# Substitutions in a minibinder against ApaG

The binder covers a patch of β-strands and adjoining loops on ApaG, a Co2+/Mg2+ efflux protein from Bacteroidota. This surface mixes tyrosines and small side chains with charged groups and exposed backbone.

Target sequence: MITAITEGIKISVESHYKSEYSRIDGSTYYFDYRISIENRNPFTVQLMRRDWFIYDSLDAPKYVSGEGVVGQQPILEPGEIYTYSSGCELSSEIGYMTGHYTFQVTASGKEFPVMIPRFELILPAKLN

Starting minibinder, 63 residues: GRYFLFKQTRIKGKKPRETYLLIYQDDDGNLDILEEIDAKEEPELLEEAKKIAEKDGLPLIIP

Every structure and binding outcome described here was computed rather than measured. All substitutions were in the binder, and each mutant was built from and compared with the baseline, the best design up to that point.

## 1. p.Leu21Glu

Leu21, on the binder's second strand, rested against target Gln72. When p.Leu21Glu was introduced, the predicted complex was weaker, and the baseline stayed. The mutant could not be placed reliably on the target. A carboxylate may have been costly to shield from water in the space leucine had filled.

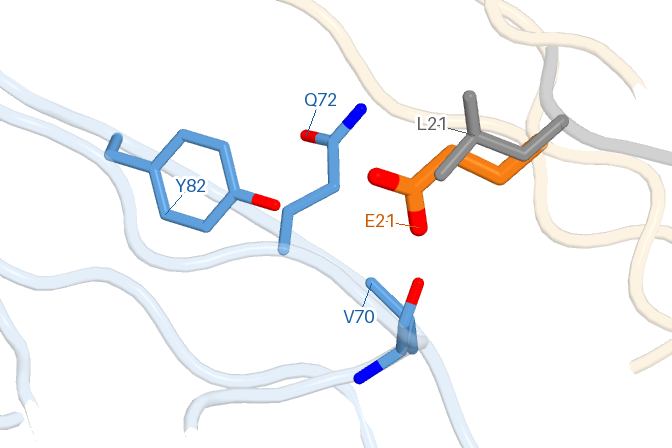
The p.Leu21Glu mutant laid onto the earlier pose, with the old side chain gray, the new one orange, and target Val70, Gln72 and Tyr82 blue. Here and below, any dashes link polar atoms that lie close in one sampled model; a bond that most other predictions lack is treated as absent in the text.

## 2. p.Phe4Tyr/p.Lys12Tyr

On the binder's first strand, Phe4 had no lasting partner, while Lys12 formed a salt bridge with target Glu77. The two tyrosines were expected to weaken the complex and were not kept. No dependable binding mode emerged. Losing the charge pair was a plausible cause, though neither substitution was tested alone.

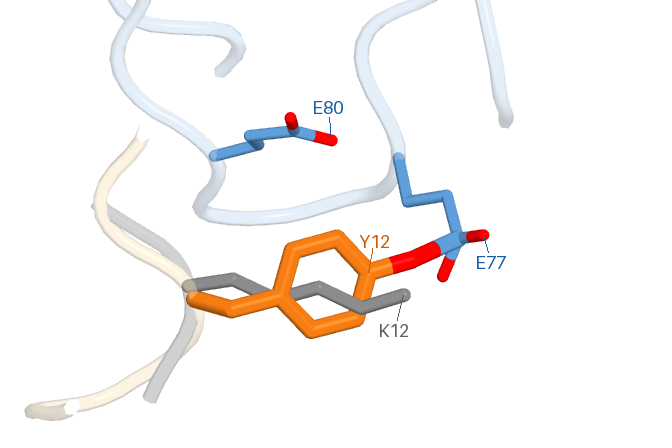
The p.Lys12Tyr substitution with target Glu77 and Glu80.

## 3. p.Pro63Leu

The binder's C-terminal Pro63 lay against target Ser85 and Ser86. As a result of p.Pro63Leu, predicted affinity increased, and this mutant became the baseline.

Leucine stayed on target Ser86 and reached Tyr30, suggesting that a longer aliphatic side chain made better use of that aromatic surface. Elsewhere, binder Lys7 gained a backbone hydrogen bond to target Arg34, and binder Ile33 replaced Leu21 against target Gln72.

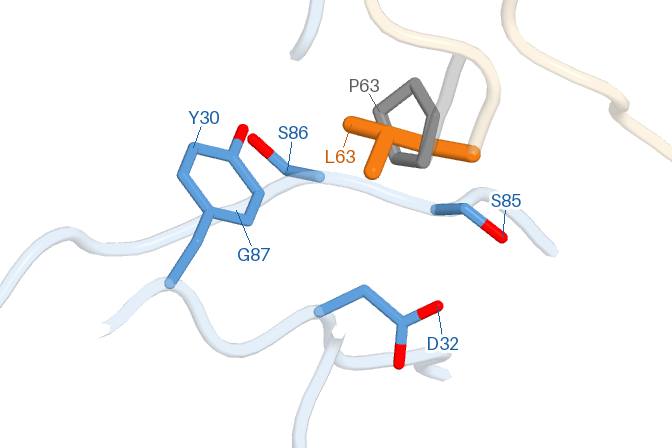
The p.Pro63Leu substitution with target Tyr30, Asp32, Ser85, Ser86 and Gly87.

## 4. p.Gln8Phe

Gln8, midway along the binder's first strand, hydrogen-bonded to target Gln72 and Tyr82 and also leaned on that tyrosine. The p.Gln8Phe mutant, set against the baseline, was a far weaker predicted binder and was dropped. Its position on the target was uncertain. A phenyl ring cannot replace an amide's hydrogen bonds, and it may also have been too bulky.

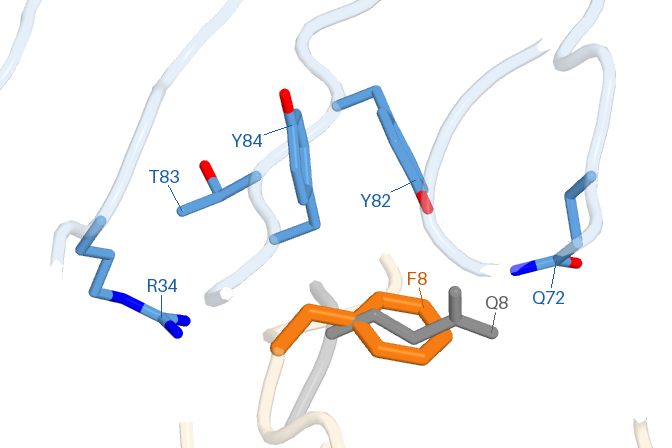
The p.Gln8Phe mutant laid onto the earlier pose, with target Arg34, Gln72, Tyr82, Thr83 and Tyr84.

## 5. p.Leu31Asp

Leu31, on the binder's third strand, touched target Val70. The binder was modified through p.Leu31Asp, and its computed affinity rose, giving a new baseline.

Aspartate still touched the valine. Binder Phe6 shifted from target Ser86 to Tyr84, binder Ile23 left target Val70, and the charge of binder Lys7 no longer sat close to that of target Arg34. Reduced repulsion may have helped, and a short polar side chain may have suited the backbone of the target loop.

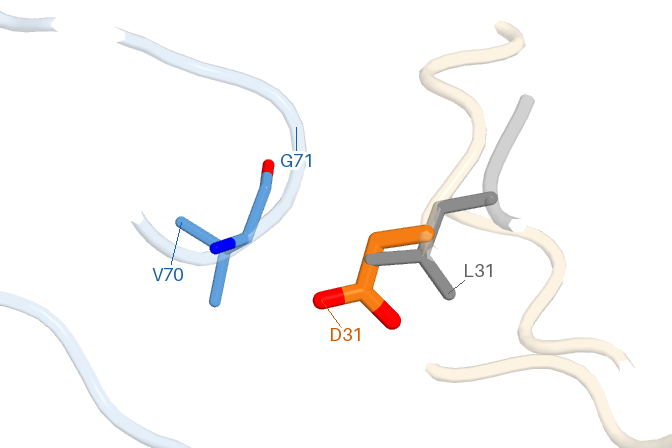
The p.Leu31Asp substitution with target Val70 and Gly71.

## 6. p.Phe6Ser

Binder Phe6, on the first strand, lay across target Val70, Tyr84 and Ser85. When p.Phe6Ser was introduced, the modelled complex was about as tight as before, and phenylalanine was retained.

Serine hydrogen-bonded to the backbone of target Ser85, while binder Leu21 and Ile23 closed onto target Val70. These gains perhaps offset the loss of the ring and of binder Lys7's bond to target Arg34.

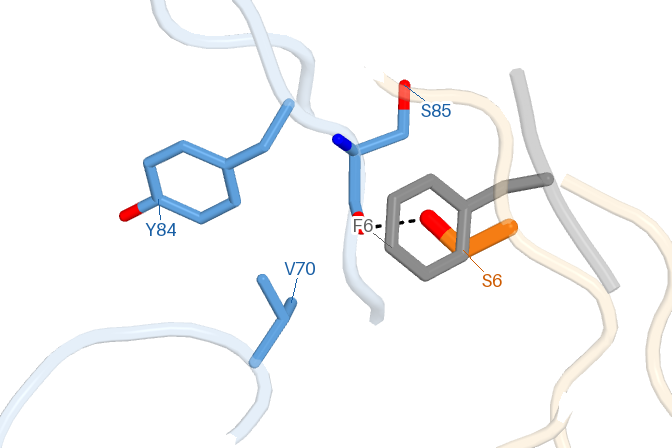
The p.Phe6Ser substitution with target Val70, Tyr84 and Ser85.

## 7. p.Ile11Phe/p.Gly29Pro/p.Leu63Val

Binder Ile11 paired its backbone with target Ile81, binder Gly29 grazed target Arg50, and binder Leu63 now lay on target Ser85 and Ser86. Together, the substitutions were expected to weaken the complex greatly, and none was kept. No reliable arrangement remained to inspect. Proline could have distorted the binder's third strand, but its effect could not be separated from the others.

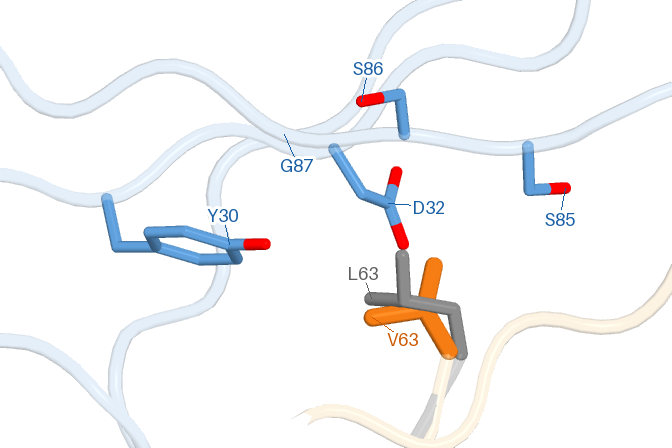
The p.Leu63Val substitution with target Tyr30, Asp32, Ser85, Ser86 and Gly87.

## 8. p.Ile33Val

Ile33, on the binder's third strand, covered target Gly71 and Gln72. After p.Ile33Val, predicted affinity roughly held, and the baseline was unchanged. Valine kept the glycine contact while binder Leu21 took over the glutamine, which may have compensated for the missing methyl group.

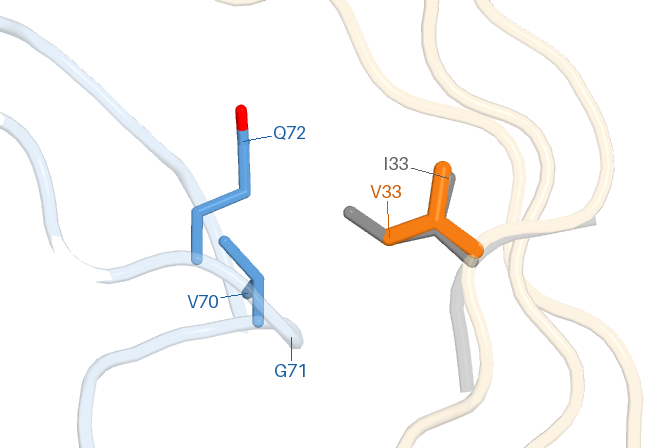
The p.Ile33Val substitution with target Val70, Gly71 and Gln72.

## 9. p.Arg2Glu/p.Ile11Asn/p.Lys12Asn

Binder Arg2 and Lys12 formed salt bridges with target Glu89 and Glu77, respectively, and binder Ile11 paired with target Ile81. Set against the baseline, this first-strand mutant was a weaker predicted binder and was discarded.

Binder Asn11 preserved the backbone pairing, but both salt bridges disappeared, with Glu2 only brushing target Tyr30 and Asn12 target Glu80. Removing positive charge beside these target glutamates probably contributed.

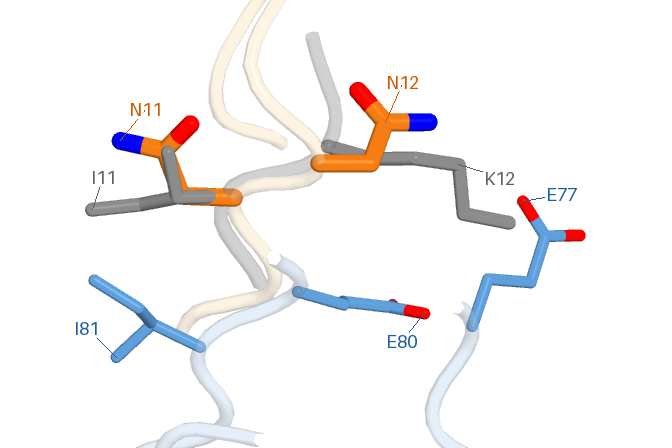
The p.Ile11Asn/p.Lys12Asn substitutions with target Glu77, Glu80 and Ile81.

## 10. p.Glu42Tyr/p.Asp56Ser

Glu42 and Asp56 sat on the binder's helix without any persistent target contact. With p.Glu42Tyr/p.Asp56Ser, computed affinity rose, and both were carried forward.

Neither new residue engaged the target, although binder Phe4 settled on target Tyr30 and binder Ile23 returned to target Val70. The effect was presumably indirect, and the contacts did not reveal its origin.

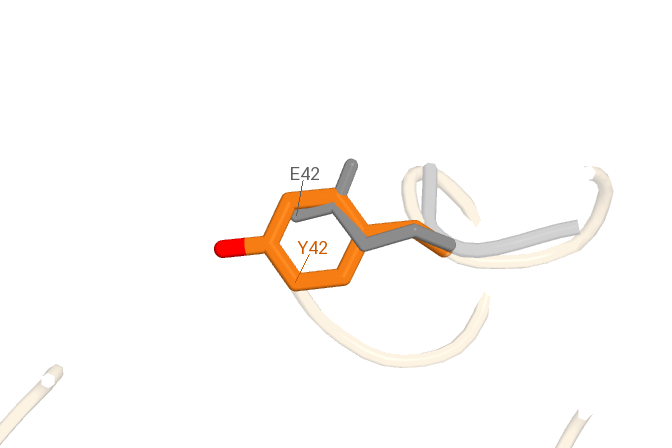
The p.Glu42Tyr substitution, with no target residue near enough to draw.

## 11. p.Pro16Lys/p.Gln25Glu

On the binder's second strand, Pro16 had no regular partner and Gln25 skimmed target Ser86. When p.Pro16Lys/p.Gln25Glu was introduced, the predicted complex was tighter, and the pair joined the baseline. Neither replacement held a target contact, and binder Phe4 eased off target Tyr30, so the interface did not explain the gain.

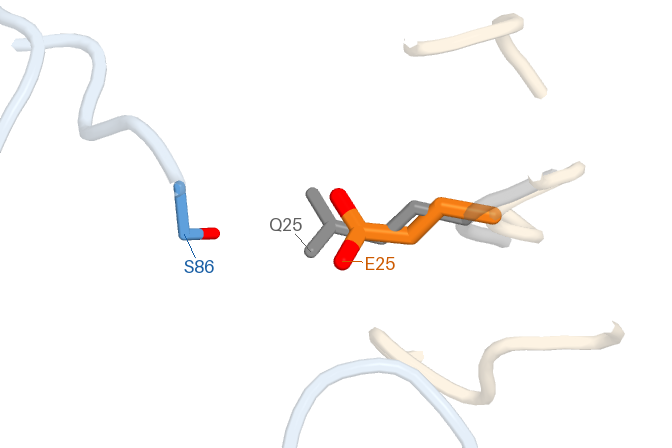
The p.Gln25Glu substitution with target Ser86.

## 12. p.Tyr3Phe

Tyr3, on the binder's first strand, made no sustained contact with the target. The p.Tyr3Phe substitution was expected to leave the complex essentially unchanged and was not adopted. Phenylalanine found no partner either, suggesting that the hydroxyl mattered little.

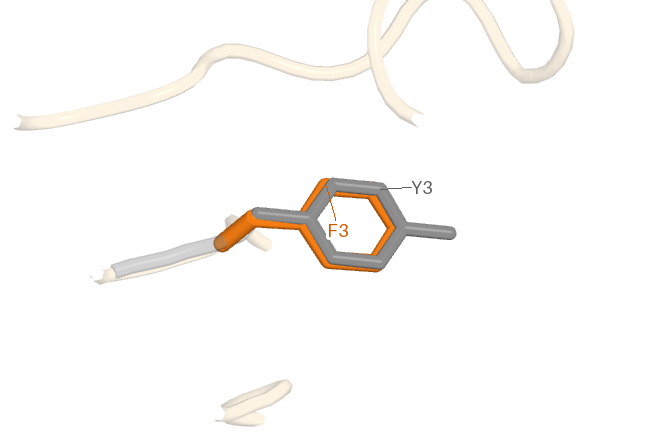
The p.Tyr3Phe substitution, with no target residue close enough to show.

## 13. p.Phe4Ile/p.Glu36Lys/p.Ile37Val

Binder Phe4 only grazed target Tyr30, while Glu36 and Ile37, on the binder's third strand, had no stable target partners. As a result of these substitutions, predicted affinity increased, and all three entered the baseline.

Binder Lys36 hydrogen-bonded to target Gln72, whereas binder Ile4 and Val37 behaved like their predecessors. The new bond may have helped outweigh the loss of binder Arg2's salt bridge to target Glu89, although no mutant isolated it.

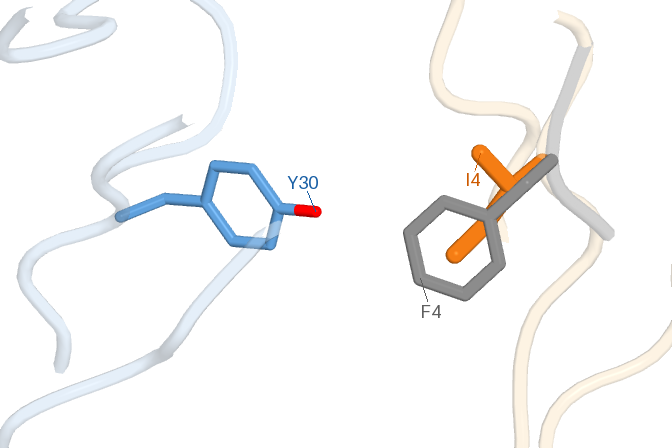
The p.Phe4Ile substitution with target Tyr30.

## 14. p.Lys12Tyr/p.Ile33Gln

Binder Lys12 lay along target Glu77 in a salt bridge, and binder Ile33 covered target Gly71 and Gln72. Compared with the baseline, the double mutant was a weaker predicted binder and was set aside.

Tyrosine rested on target Glu77 and Glu80 without complementing their charge, and glutamine merely brushed target Val70, Gly71 and Gln72. Either change could have been responsible. Salt bridges gained between binder Arg2 and target Glu89, and between binder Asp31 and target Arg50, apparently did not compensate.

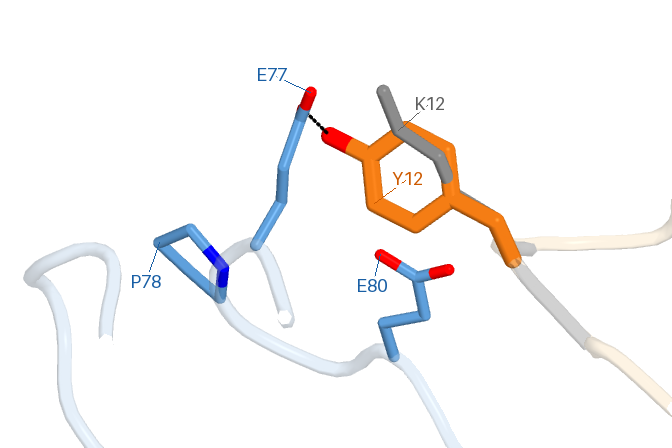
The p.Lys12Tyr substitution with target Glu77, Pro78 and Glu80.

## 15. p.Lys7Gln/p.Ile62Phe/p.Leu63Phe

The backbones of binder Lys7 and Ile62 bonded to target Arg34 and Tyr21, respectively, while binder Leu63 touched target Asp32, Ser85 and Ser86. With these substitutions, computed affinity fell sharply, and the baseline stood.

Both backbone bonds survived, and binder Phe63 extended its reach to target Tyr30 and Gly87, but binder Lys36 lost its bond to target Gln72. Adjacent rings may have crowded the terminus, though the contacts hardly accounted for so large a change.

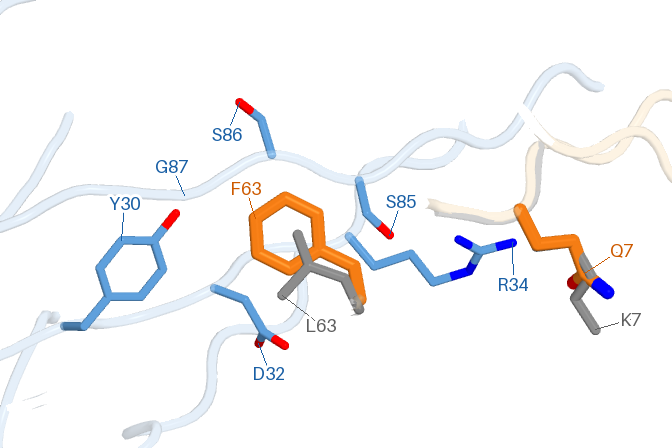
The p.Lys7Gln/p.Leu63Phe substitutions with target Tyr30, Asp32, Arg34, Ser85, Ser86 and Gly87.

## 16. p.Arg10Thr/p.Ile23Gln/p.Leu60Ile

Binder Arg10 engaged the target through a hydrogen bond to the Ile75 backbone, a salt bridge with Glu80 and packing against Tyr82. Binder Ile23 touched target Val70, and binder Leu60 skimmed target Tyr21. When all three were replaced, the predicted complex was far weaker, and the mutant was dropped.

Threonine simply rested against target Glu80, glutamine scarcely reached target Val70, and isoleucine remained marginal. Binder Lys7 and Gln8 also lost their respective bonds to target Arg34 and Gln72. Losing arginine's reach and charge seemed a likely contributor, but was not tested separately.

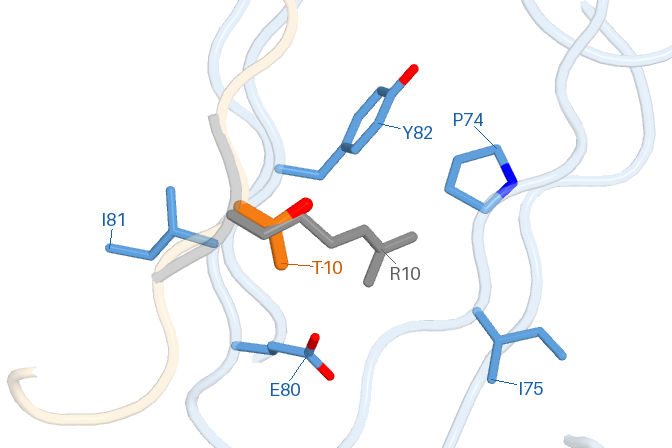
The p.Arg10Thr substitution with target Pro74, Ile75, Glu80, Ile81 and Tyr82.

## 17. p.Phe6Gln

Binder Phe6 still spanned target Val70, Tyr84 and Ser85. The p.Phe6Gln substitution was expected to weaken the complex severely and was not kept.

Glutamine lay against target Ser85 and bonded to its backbone but gave up the ring's other partners. Binder Lys7, Gly29 and Ile33 lost contacts with target Arg34, Arg50 and Gly71, respectively, although binder Arg2 regained its salt bridge. Since serine had been tolerated in an earlier baseline, ring loss alone seemed an insufficient explanation. The longer polar side chain may have prevented neighbours from closing in.

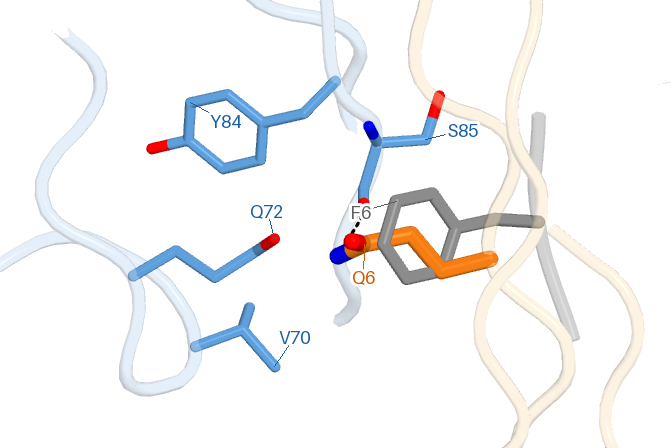
The p.Phe6Gln substitution with target Val70, Gln72, Tyr84 and Ser85.

## The final design and what ApaG wants

Mutant 13 was the best design, with a confidently modelled interface and far better predicted binding than the start. It carried p.Phe4Ile/p.Pro16Lys/p.Gln25Glu/p.Leu31Asp/p.Glu36Lys/p.Ile37Val/p.Glu42Tyr/p.Asp56Ser/p.Pro63Leu.

Final sequence: GRYILFKQTRIKGKKKRETYLLIYEDDDGNDDILEKVDAKEYPELLEEAKKIAEKSGLPLIIL

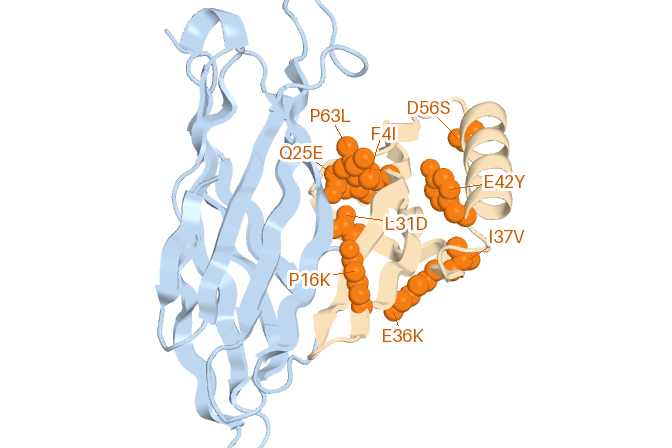
The final complex, with the target pale blue, the binder pale orange, and side chains that differ from the start as orange spheres.

The predictions favored a binder whose first strand paired with the target's, joining the backbones of binder Thr9 and Ile11 to target Thr83 and Ile81. Along that strand, they favored an amide at position 8 for target Gln72 and Tyr82, and long positive side chains at 10 and 12 for target Glu80 and Glu77, though the evidence for those charges came from combined substitutions. Position 6 accepted phenylalanine or, in an earlier baseline, serine.

Against the target's Val70 to Gln72 loop, the preferred binder offered aliphatic residues at 23 and 33, a lysine at 36, and an aspartate at 31 that in the final model bonded to the valine's backbone. At the binder's C-terminus, Ile61 covered target Tyr21 and Tyr30, and leucine was favored over proline at 63.

The predictions disfavored glutamate at binder position 21, phenylalanine at 8 and glutamine at 6, along with combinations that removed the charge at 10 or 12, put proline at 29, or placed aromatic rings at both 62 and 63.